The starting design is an antibody Fv, a heavy and a light variable domain, directed against the Rho-binding antiterminator from Bacteroidota. As modelled, it has no well-defined position on this target. All structures here are predicted, and each effect comes from comparing computed interfaces, with nothing measured.

The target sequence is: MKREPYHPISCDFHSELELLAMRGTACEIVYLDEKDQTRTITDQIADLYTRRKEEFLLLRNGLTIRLDRLVSVNGMALKNYC

The starting heavy (VH) and light (VL) sequences are: VH: QVQLVQSGAEVKKPGSSVKVSCKASGYDLEDDVIHWVRQAPGQGLEWMGWIHQHSGFTQYNEKFKGRVTITADKSTSTAYMELSSLRSEDTAVYYCARLSDSSGYWGQGTTVTVSS VL: DIQMTQSPSSLSASVGDRVTITCKASQNINDYLAWYQQKPGKAPKSLISSGSSLQSGVPSRFSGSGSGTDFTLTISSLQPEDFATYFCQQLHSQPYTFGQGTKVEIK

Here is the predicted structure of the unmutated complex.
Amino acid sequence: MKREPYHPISCDFHSELELLAMRGTACEIVYLDEKDQTRTITDQIADLYTRRKEEFLLLRNGLTIRLDRLVSVNGMALKNYC
Amino acid sequence: QVQLVQSGAEVKKPGSSVKVSCKASGYDLEDDVIHWVRQAPGQGLEWMGWIHQHSGFTQYNEKFKGRVTITADKSTSTAYMELSSLRSEDTAVYYCARLSDSSGYWGQGTTVTVSS
Amino acid sequence: DIQMTQSPSSLSASVGDRVTITCKASQNINDYLAWYQQKPGKAPKSLISSGSSLQSGVPSRFSGSGSGTDFTLTISSLQPEDFATYFCQQLHSQPYTFGQGTKVEIK
């Protein structure tokens, strides 16, 4: 599958994700999967990490999501944080 | 092309520990989450925990009450599962698995027999 | 813990039959359910993720459906290599529990 170039998310949104990860509370995450299908999951963010200049979140169920594939978290849409 | 190759079978006495390895090959797996699952003879599957090899983050099934430790060595693309204070009911085949939305790869399994 | 109950525990079928296996969760797991196939002495093989997403290299005769608490694995035309035990697993809440398995045997 062809990978899209990574586009960093806003610093403000990244800060919100850091707070959610620190609190350890389950959050509703809407994202685009590897097949560009919208998926929704409720889980805790286990970690936020950077690899090869791309940023990811890791969920407690073991799923990793590249941050620019996120659509919304707890109803906060990423596109509103330009 | 992705392969997970596990260490060989082990026979252990109660109270001892076992450490099973799971070596990944076929591409760079630093982003992978490796799950550990066991299966007692004639029984179903039991999730033990996982590790994210890049970050070292782990999650564990609380059933094992801290008896399980999952680690990884990024330089060798190898994950390890150590189970301590072994009991006869820990006799099982232990699997590592890489599971994603589109693909799943399982190691061949490692038989651990605990007998007195 | 979320309990996963499979039905039936075993079934007998002939090559070419349509086979349906169900998996019921004790509480809502959305679509966070996977299906696995296991033959004796072998590691499990991943078939379906997220309730209905077919894994790479899995034949199209396998399909999954359902959400919430009730899930179904269907084999549209059973082949000789499909005689195995099938497991579901929920990935909604830790610990990630498996169903007890469904053994599919030759009639």
């Amino acid at each position: 599958m062809k990978r899209e170039p990574y586009h960093p998310i806003s610093c403000d949104f990244h800060s919100e994700l850091e707070l959610l990860a620190m609190r350890g509370t389950a959050c509703e995450i809407v994202y685009l999967d590897e097949k560009d299908q919208t998926r929704t999951i409720t889980d805790q963010i286990a970690d936020l990490y950077t690899r090869r200049k791309e940023e990811f979140l890791l969920l407690r169920n073991g799923l990793t999501i590249r941050l620019d594939r996120l659509v919304s978290v707890n109803g906060m849409a990423l596109k509103n944080y330009c | 092309q992705v392969q997970l190759v596990q260490s060989g079978a082990e026979v252990k006495k109660p109270g001892s520990s076992v450490k099973v390895s799971c070596k990944a090959s076929g591409y760079d797996l630093e982003d992978d989450v490796i799950h550990w699952v066991r299966q007692a003879p004639g029984q179903g599957l039991e999730w033990m925990g996982w590790i994210h090899q890049h970050s070292g983050f782990t999650q564990y099934n609380e059933k094992f009450k801290g008896r399980v430790t999952i680690t990884a060595d990024k330089s060798t693309s190898t994950a390890y599962m150590e189970l301590s204070s072994l009991r006869s009911e820990d006799t099982a085949v232990y699997y590592c698995a890489r599971l994603s939305d589109s693909s799943g790869y399982w190691g061949q399994g490692t038989t651990v027999t605990v007998s007195s | 813990d979320i309990q996963m109950t499979q039905s039936p525990s075993s079934l007998s079928a002939s090559v070419g039959d349509r086979v349906t296996i169900t998996c019921k969760a004790s509480q809502n797991i959305n679509d966070y359910l996977a299906w696995y196939q296991q033959k004796p002495g072998k590691a499990p093989k991943s078939l379906i993720s997220s309730g209905s997403s077919l894994q790479s290299g899995v034949p199209s005769r396998f399909s999954g459906s359902g959400s919430g608490t009730d899930f179904t694995l269907t084999i549209s035309s059973l082949q000789p290599e499909d005689f195995a035990t099938y497991f579901c697993q929920q990935l909604h809440s830790q610990p990630y529990t498996f169903g007890q398995g469904t053994k599919v045997e030759i009639k």

Residues are numbered sequentially along each chain. Each mutant is built on the current lead, the best design so far, and compared with it.

Heavy D31L with heavy S102N may render the binder less potent than the starting design, the model predicts. The pair removes a negative charge from CDR-H1 and adds an amide to CDR-H3. Neither design docks reliably, so no contact explains the decline.

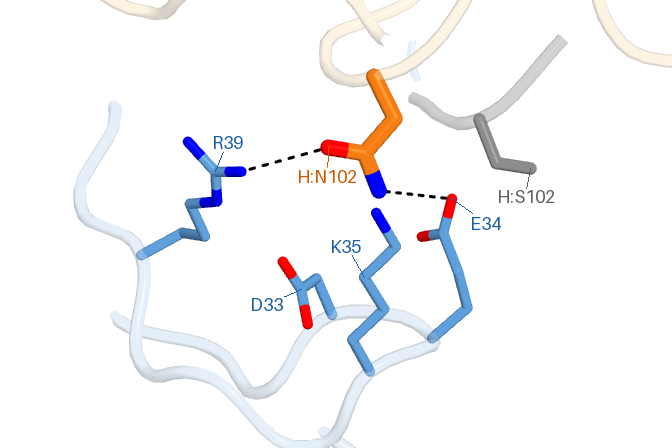
Heavy S102N is shown near target D33, E34, K35 and R39, with the old side chain gray, the new one orange and target residues blue. Here and below, any dashes link polar atoms that lie close in one sampled model; a bond that most other predictions lack is treated as absent in the text.

If you make heavy D101H and light L54I, predicted binding goes down. An acid in CDR-H3 becomes an imidazole, and a CDR-L2 side chain shifts its branch point. The pose stays uncertain, and the two effects cannot be separated.

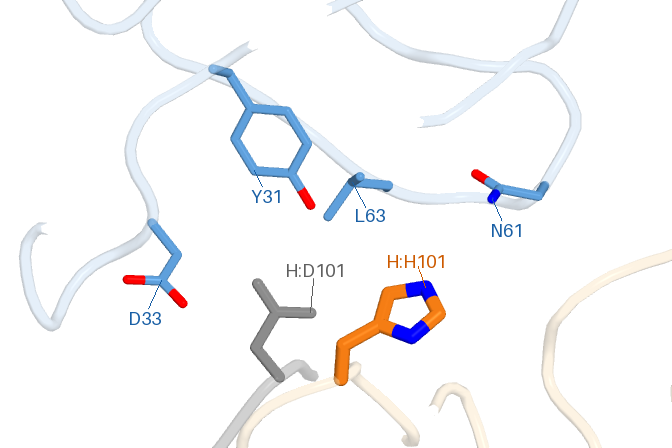
Heavy D101H is shown with target Y31, D33, N61 and L63.

In silico, heavy H52L with light S50Q should lower affinity. CDR-H2 loses a ring that can hydrogen bond, and CDR-L2 trades a small hydroxyl side chain for a longer amide. Again there is no dependable interface to interpret.

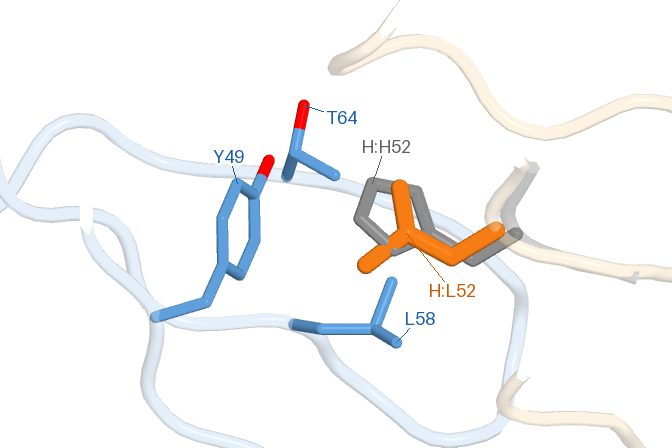
Heavy H52L is shown with target Y49, L58 and T64.

Predicted binding after heavy V33Q is worse than that of the current lead. A compact hydrophobic residue in CDR-H1 becomes flexible and polar, and the binder remains unsettled.

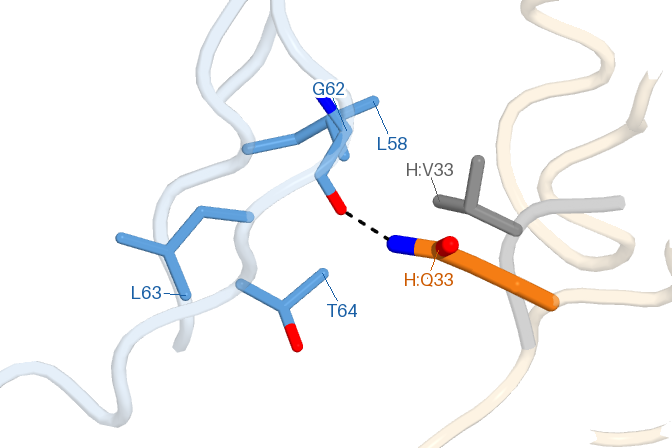
Heavy V33Q is shown with target L58, G62, L63 and T64.

Following heavy D101S, computed binding is reduced. Serine keeps this CDR-H3 position small and polar but drops the charge, and no clear pose emerges.

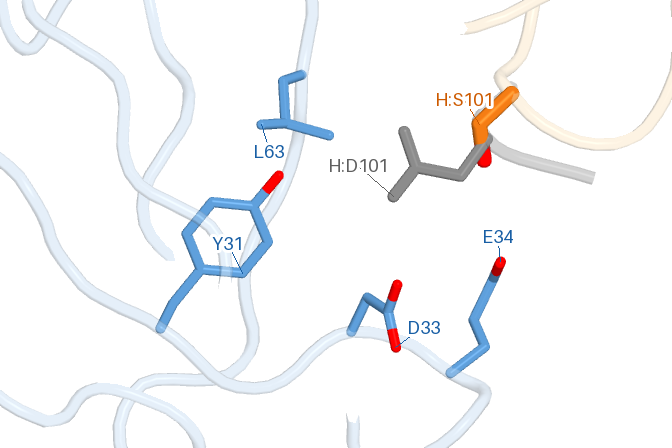
Heavy D101S is shown with target Y31, D33, E34 and L63.

Heavy D101Y may render the binder less potent, by the same modelling. Both a small and a large neutral replacement fall short on their own, which suggests that the charge matters, although no reliable pose shows its partner. The starting design remains the current lead.

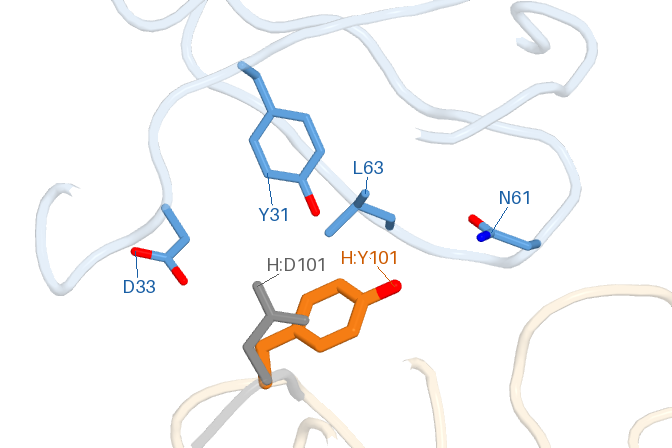
Heavy D101Y is shown with target Y31, D33, N61 and L63.

If you make heavy S55T, predicted binding goes up. The binder now takes a defined position, with this CDR-H2 threonine resting against Y49 on a target strand. Threonine keeps the hydroxyl of serine and adds a methyl group, which plausibly offers the aromatic ring more nonpolar surface. This mutant becomes the current lead.

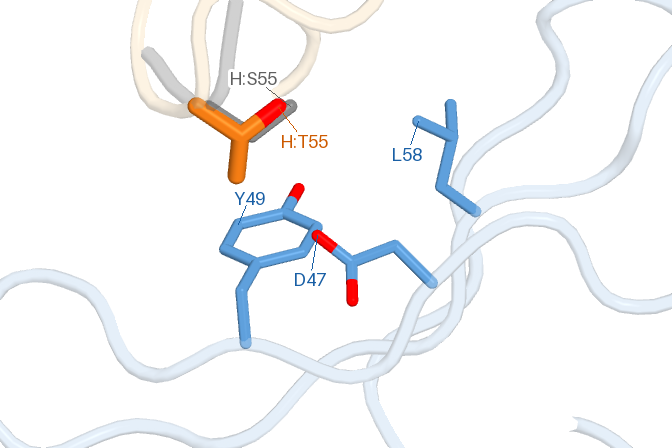
Heavy S55T is shown with target D47, Y49 and L58.

In silico, heavy T55S with light Q94V should lower affinity. Before the change, heavy T55 touches target Y49, and light Q94 in CDR-L3 hydrogen bonds to the backbone of target R60. Afterwards the pose is uncertain again. Undoing the threonine is a likely cause, though the valine may contribute, and the current lead stands.

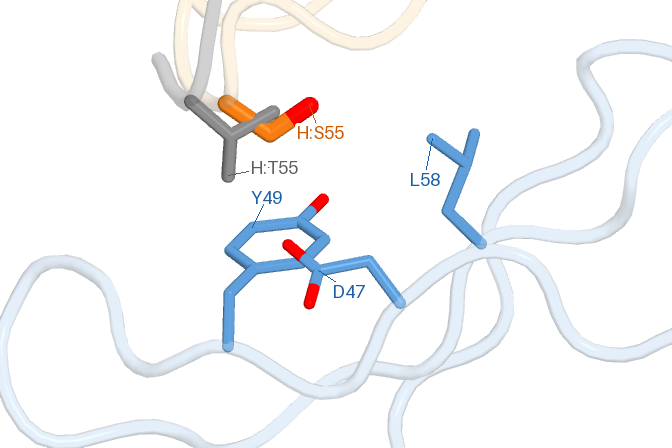
Heavy T55S is shown with target D47, Y49 and L58.

Predicted binding after light H92Y and light Q94V is better than that of the current lead. In CDR-L3, H92 has no consistent partner, whereas Y92 lies against target I41 and hydrogen bonds through its own backbone to target N61. V94 gives up the bond to the target R60 backbone and packs against N61. Added nonpolar contact may account for the gain, but neither substitution is isolated.

The surrounding interface shifts too. Heavy D101 forms a salt bridge with target R39, light N30 bonds to the target T40 backbone, and heavy W50 moves its backbone partner from target R60 to N61. Hydrogen bonds from heavy Q59 to target R60 and from light Y32 to the target T42 backbone disappear. Both substitutions are carried forward.

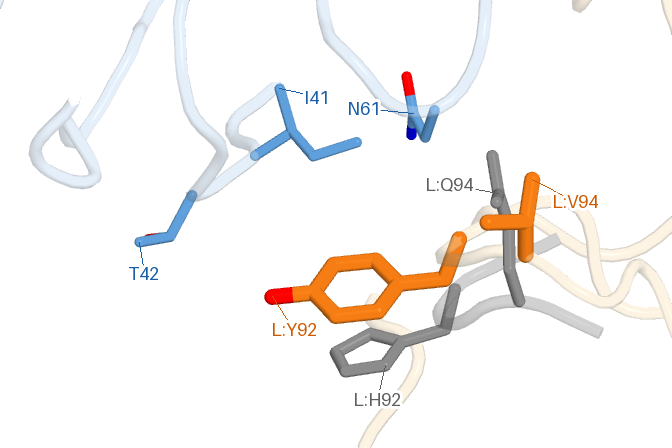
Light H92Y and Q94V are shown with target I41, T42 and N61, with the old binder laid onto the new pose.

Following light Y32R, computed binding is reduced. This CDR-L1 tyrosine lies along target strand residues R39, T40 and I41, and hydrogen bonds to target Y31 and the T40 backbone. Arginine keeps only the contact with I41. It lacks the broad ring, and its charge is probably unwelcome beside target R39. Farther off, heavy D31 loses contact with target R51, and heavy W50 and light V94 lose interactions with target N61. The tyrosine stays.

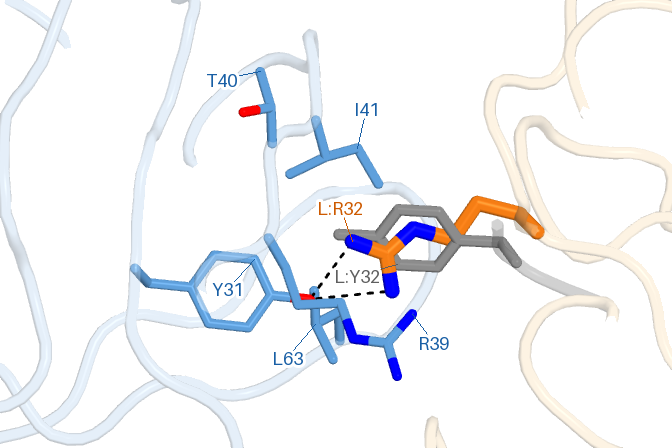
Light Y32R is shown with target Y31, R39, T40, I41 and L63.

Light L91D may render the binder far more potent than the current lead, the model predicts. In CDR-L3, leucine only grazes target N61, while aspartate hydrogen bonds to it through its own backbone. Heavy W50 returns to the target R60 backbone from that of N61, and light Y92 gains a bond to the target T42 backbone. The heavy D28 salt bridge with target R51 and a heavy D101 hydrogen bond to target Y31 are lost. These exchanges do not readily explain so large a gain; the aspartate may act indirectly by reseating the loop. This mutant becomes the current lead.

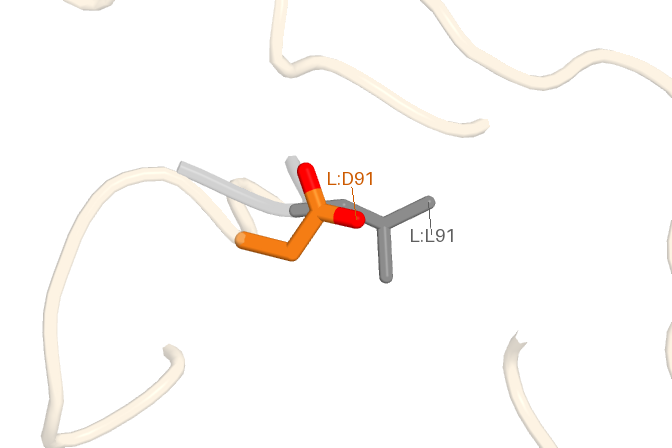
Light L91D is shown with no target residue close enough to be drawn.

If you make heavy E30I, predicted binding stays about where it is. The CDR-H1 glutamate forms a salt bridge with target R51, and isoleucine packs against the same residue. Arginine has a nonpolar stem as well as a charged tip, so one interaction may compensate for the other. The current lead keeps E30.

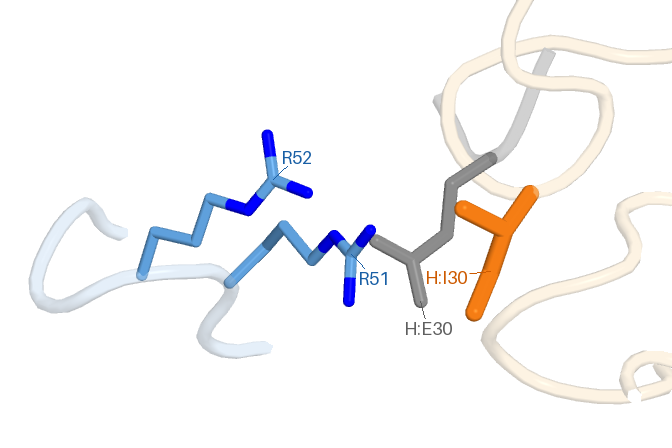
Heavy E30I is shown with target R51 and R52.

In silico, heavy Q53V with heavy F57V should raise affinity. Both lie in CDR-H2, where position 53 has no lasting target contact before or after. F57 touches target A46 and L58, while the smaller V57 touches target D47 and L58, and heavy D28 regains its salt bridge with target R51. Less bulk may let the loop fit the strands better, but an indirect effect of V53 is also possible. Both valines join the current lead.

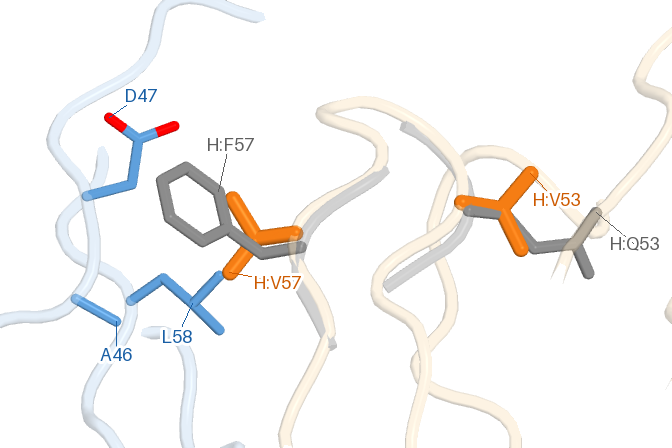
Heavy F57V and Q53V are shown with target A46, D47 and L58.

Predicted binding after light Y96S is on par with that of the current lead. The CDR-L3 tyrosine packs against target N61 and hydrogen bonds to its backbone, whereas serine makes no persistent contact. Light Y92 also loses its bond to N61, while heavy V33 gains contact with target G62. Why these losses cost so little is unclear. Y96 is retained.

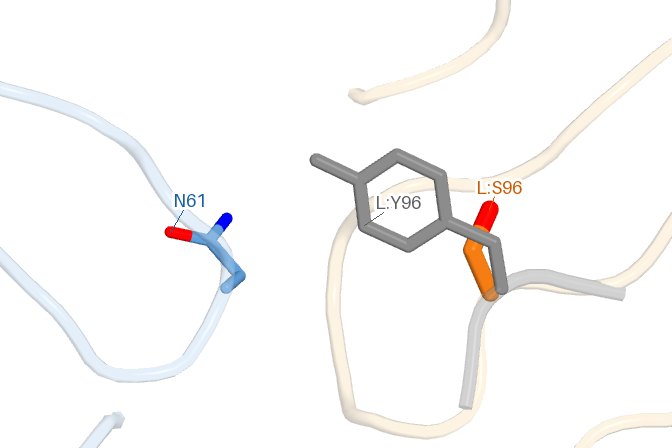
Light Y96S is shown with target N61.

Following heavy W50I and light Y92R, computed binding is greatly reduced. W50 in CDR-H2 covers target L58, R60, N61 and G62 and hydrogen bonds to the R60 backbone, while light Y92 engages target I41, T42 and N61. With both rings gone, the binder has no reliable pose. Isoleucine cannot supply the indole's breadth or hydrogen bond, and arginine adds charge near an arginine-rich surface, but their shares of the loss are unknown. Neither is kept.

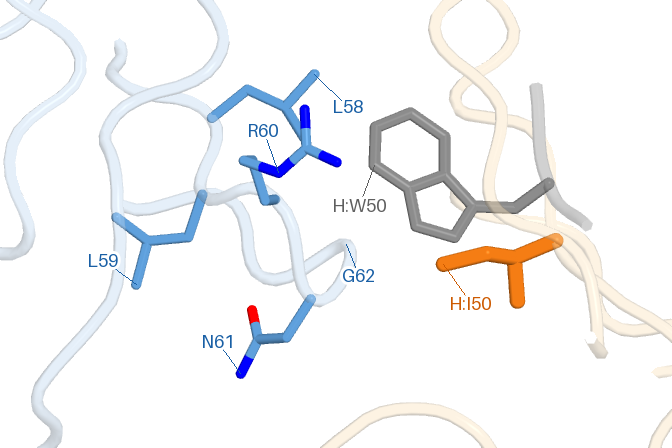
Heavy W50I is shown with target L58, L59, R60, N61 and G62.

The best design overall carries heavy Q53V, S55T and F57V with light L91D, H92Y and Q94V. It has a well-defined modelled interface and is predicted to bind far better than the starting design.

Its sequences are: VH: QVQLVQSGAEVKKPGSSVKVSCKASGYDLEDDVIHWVRQAPGQGLEWMGWIHVHTGVTQYNEKFKGRVTITADKSTSTAYMELSSLRSEDTAVYYCARLSDSSGYWGQGTTVTVSS VL: DIQMTQSPSSLSASVGDRVTITCKASQNINDYLAWYQQKPGKAPKSLISSGSSLQSGVPSRFSGSGSGTDFTLTISSLQPEDFATYFCQQDYSVPYTFGQGTKVEIK

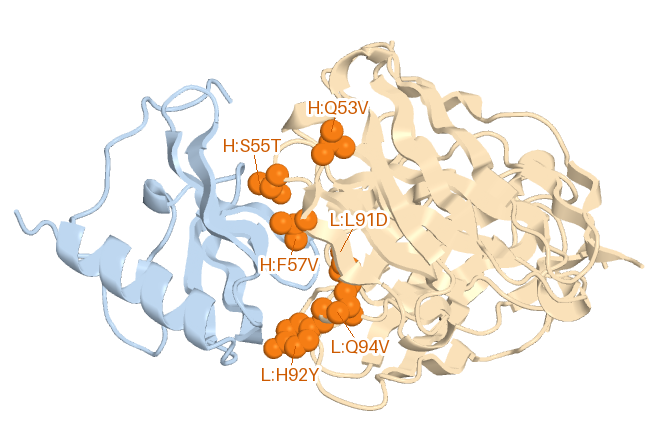
The whole final complex is shown with the target pale blue, the binder pale orange and the side chains that differ from the start as orange spheres.

For this target, the predictions favor aromatic side chains that combine packing with hydrogen bonds: heavy W50 over the target's R60–N61 loop, and light Y32 and Y92 along its R39–T42 strand. Around target D47, Y49 and L58, they favor threonine at heavy 55 and valine at heavy 57, the latter tested only together with V53, while heavy H52 and H54 also contact Y49. In CDR-L3, aspartate at light 91 gives the largest predicted gain, and valine at light 94 is favored in company with Y92.

The target's arginines are met by acids, with heavy D28, E30 and D31 facing R51 or R52, and heavy D101 and light D31 facing R39. Not every contact appears necessary, since heavy 30 tolerates isoleucine and light 96 tolerates serine. The predictions argue against neutral replacements for heavy D101, glutamine at heavy 33, serine at heavy 55, arginine at light 32, and giving up the rings of heavy W50 and light Y92 together.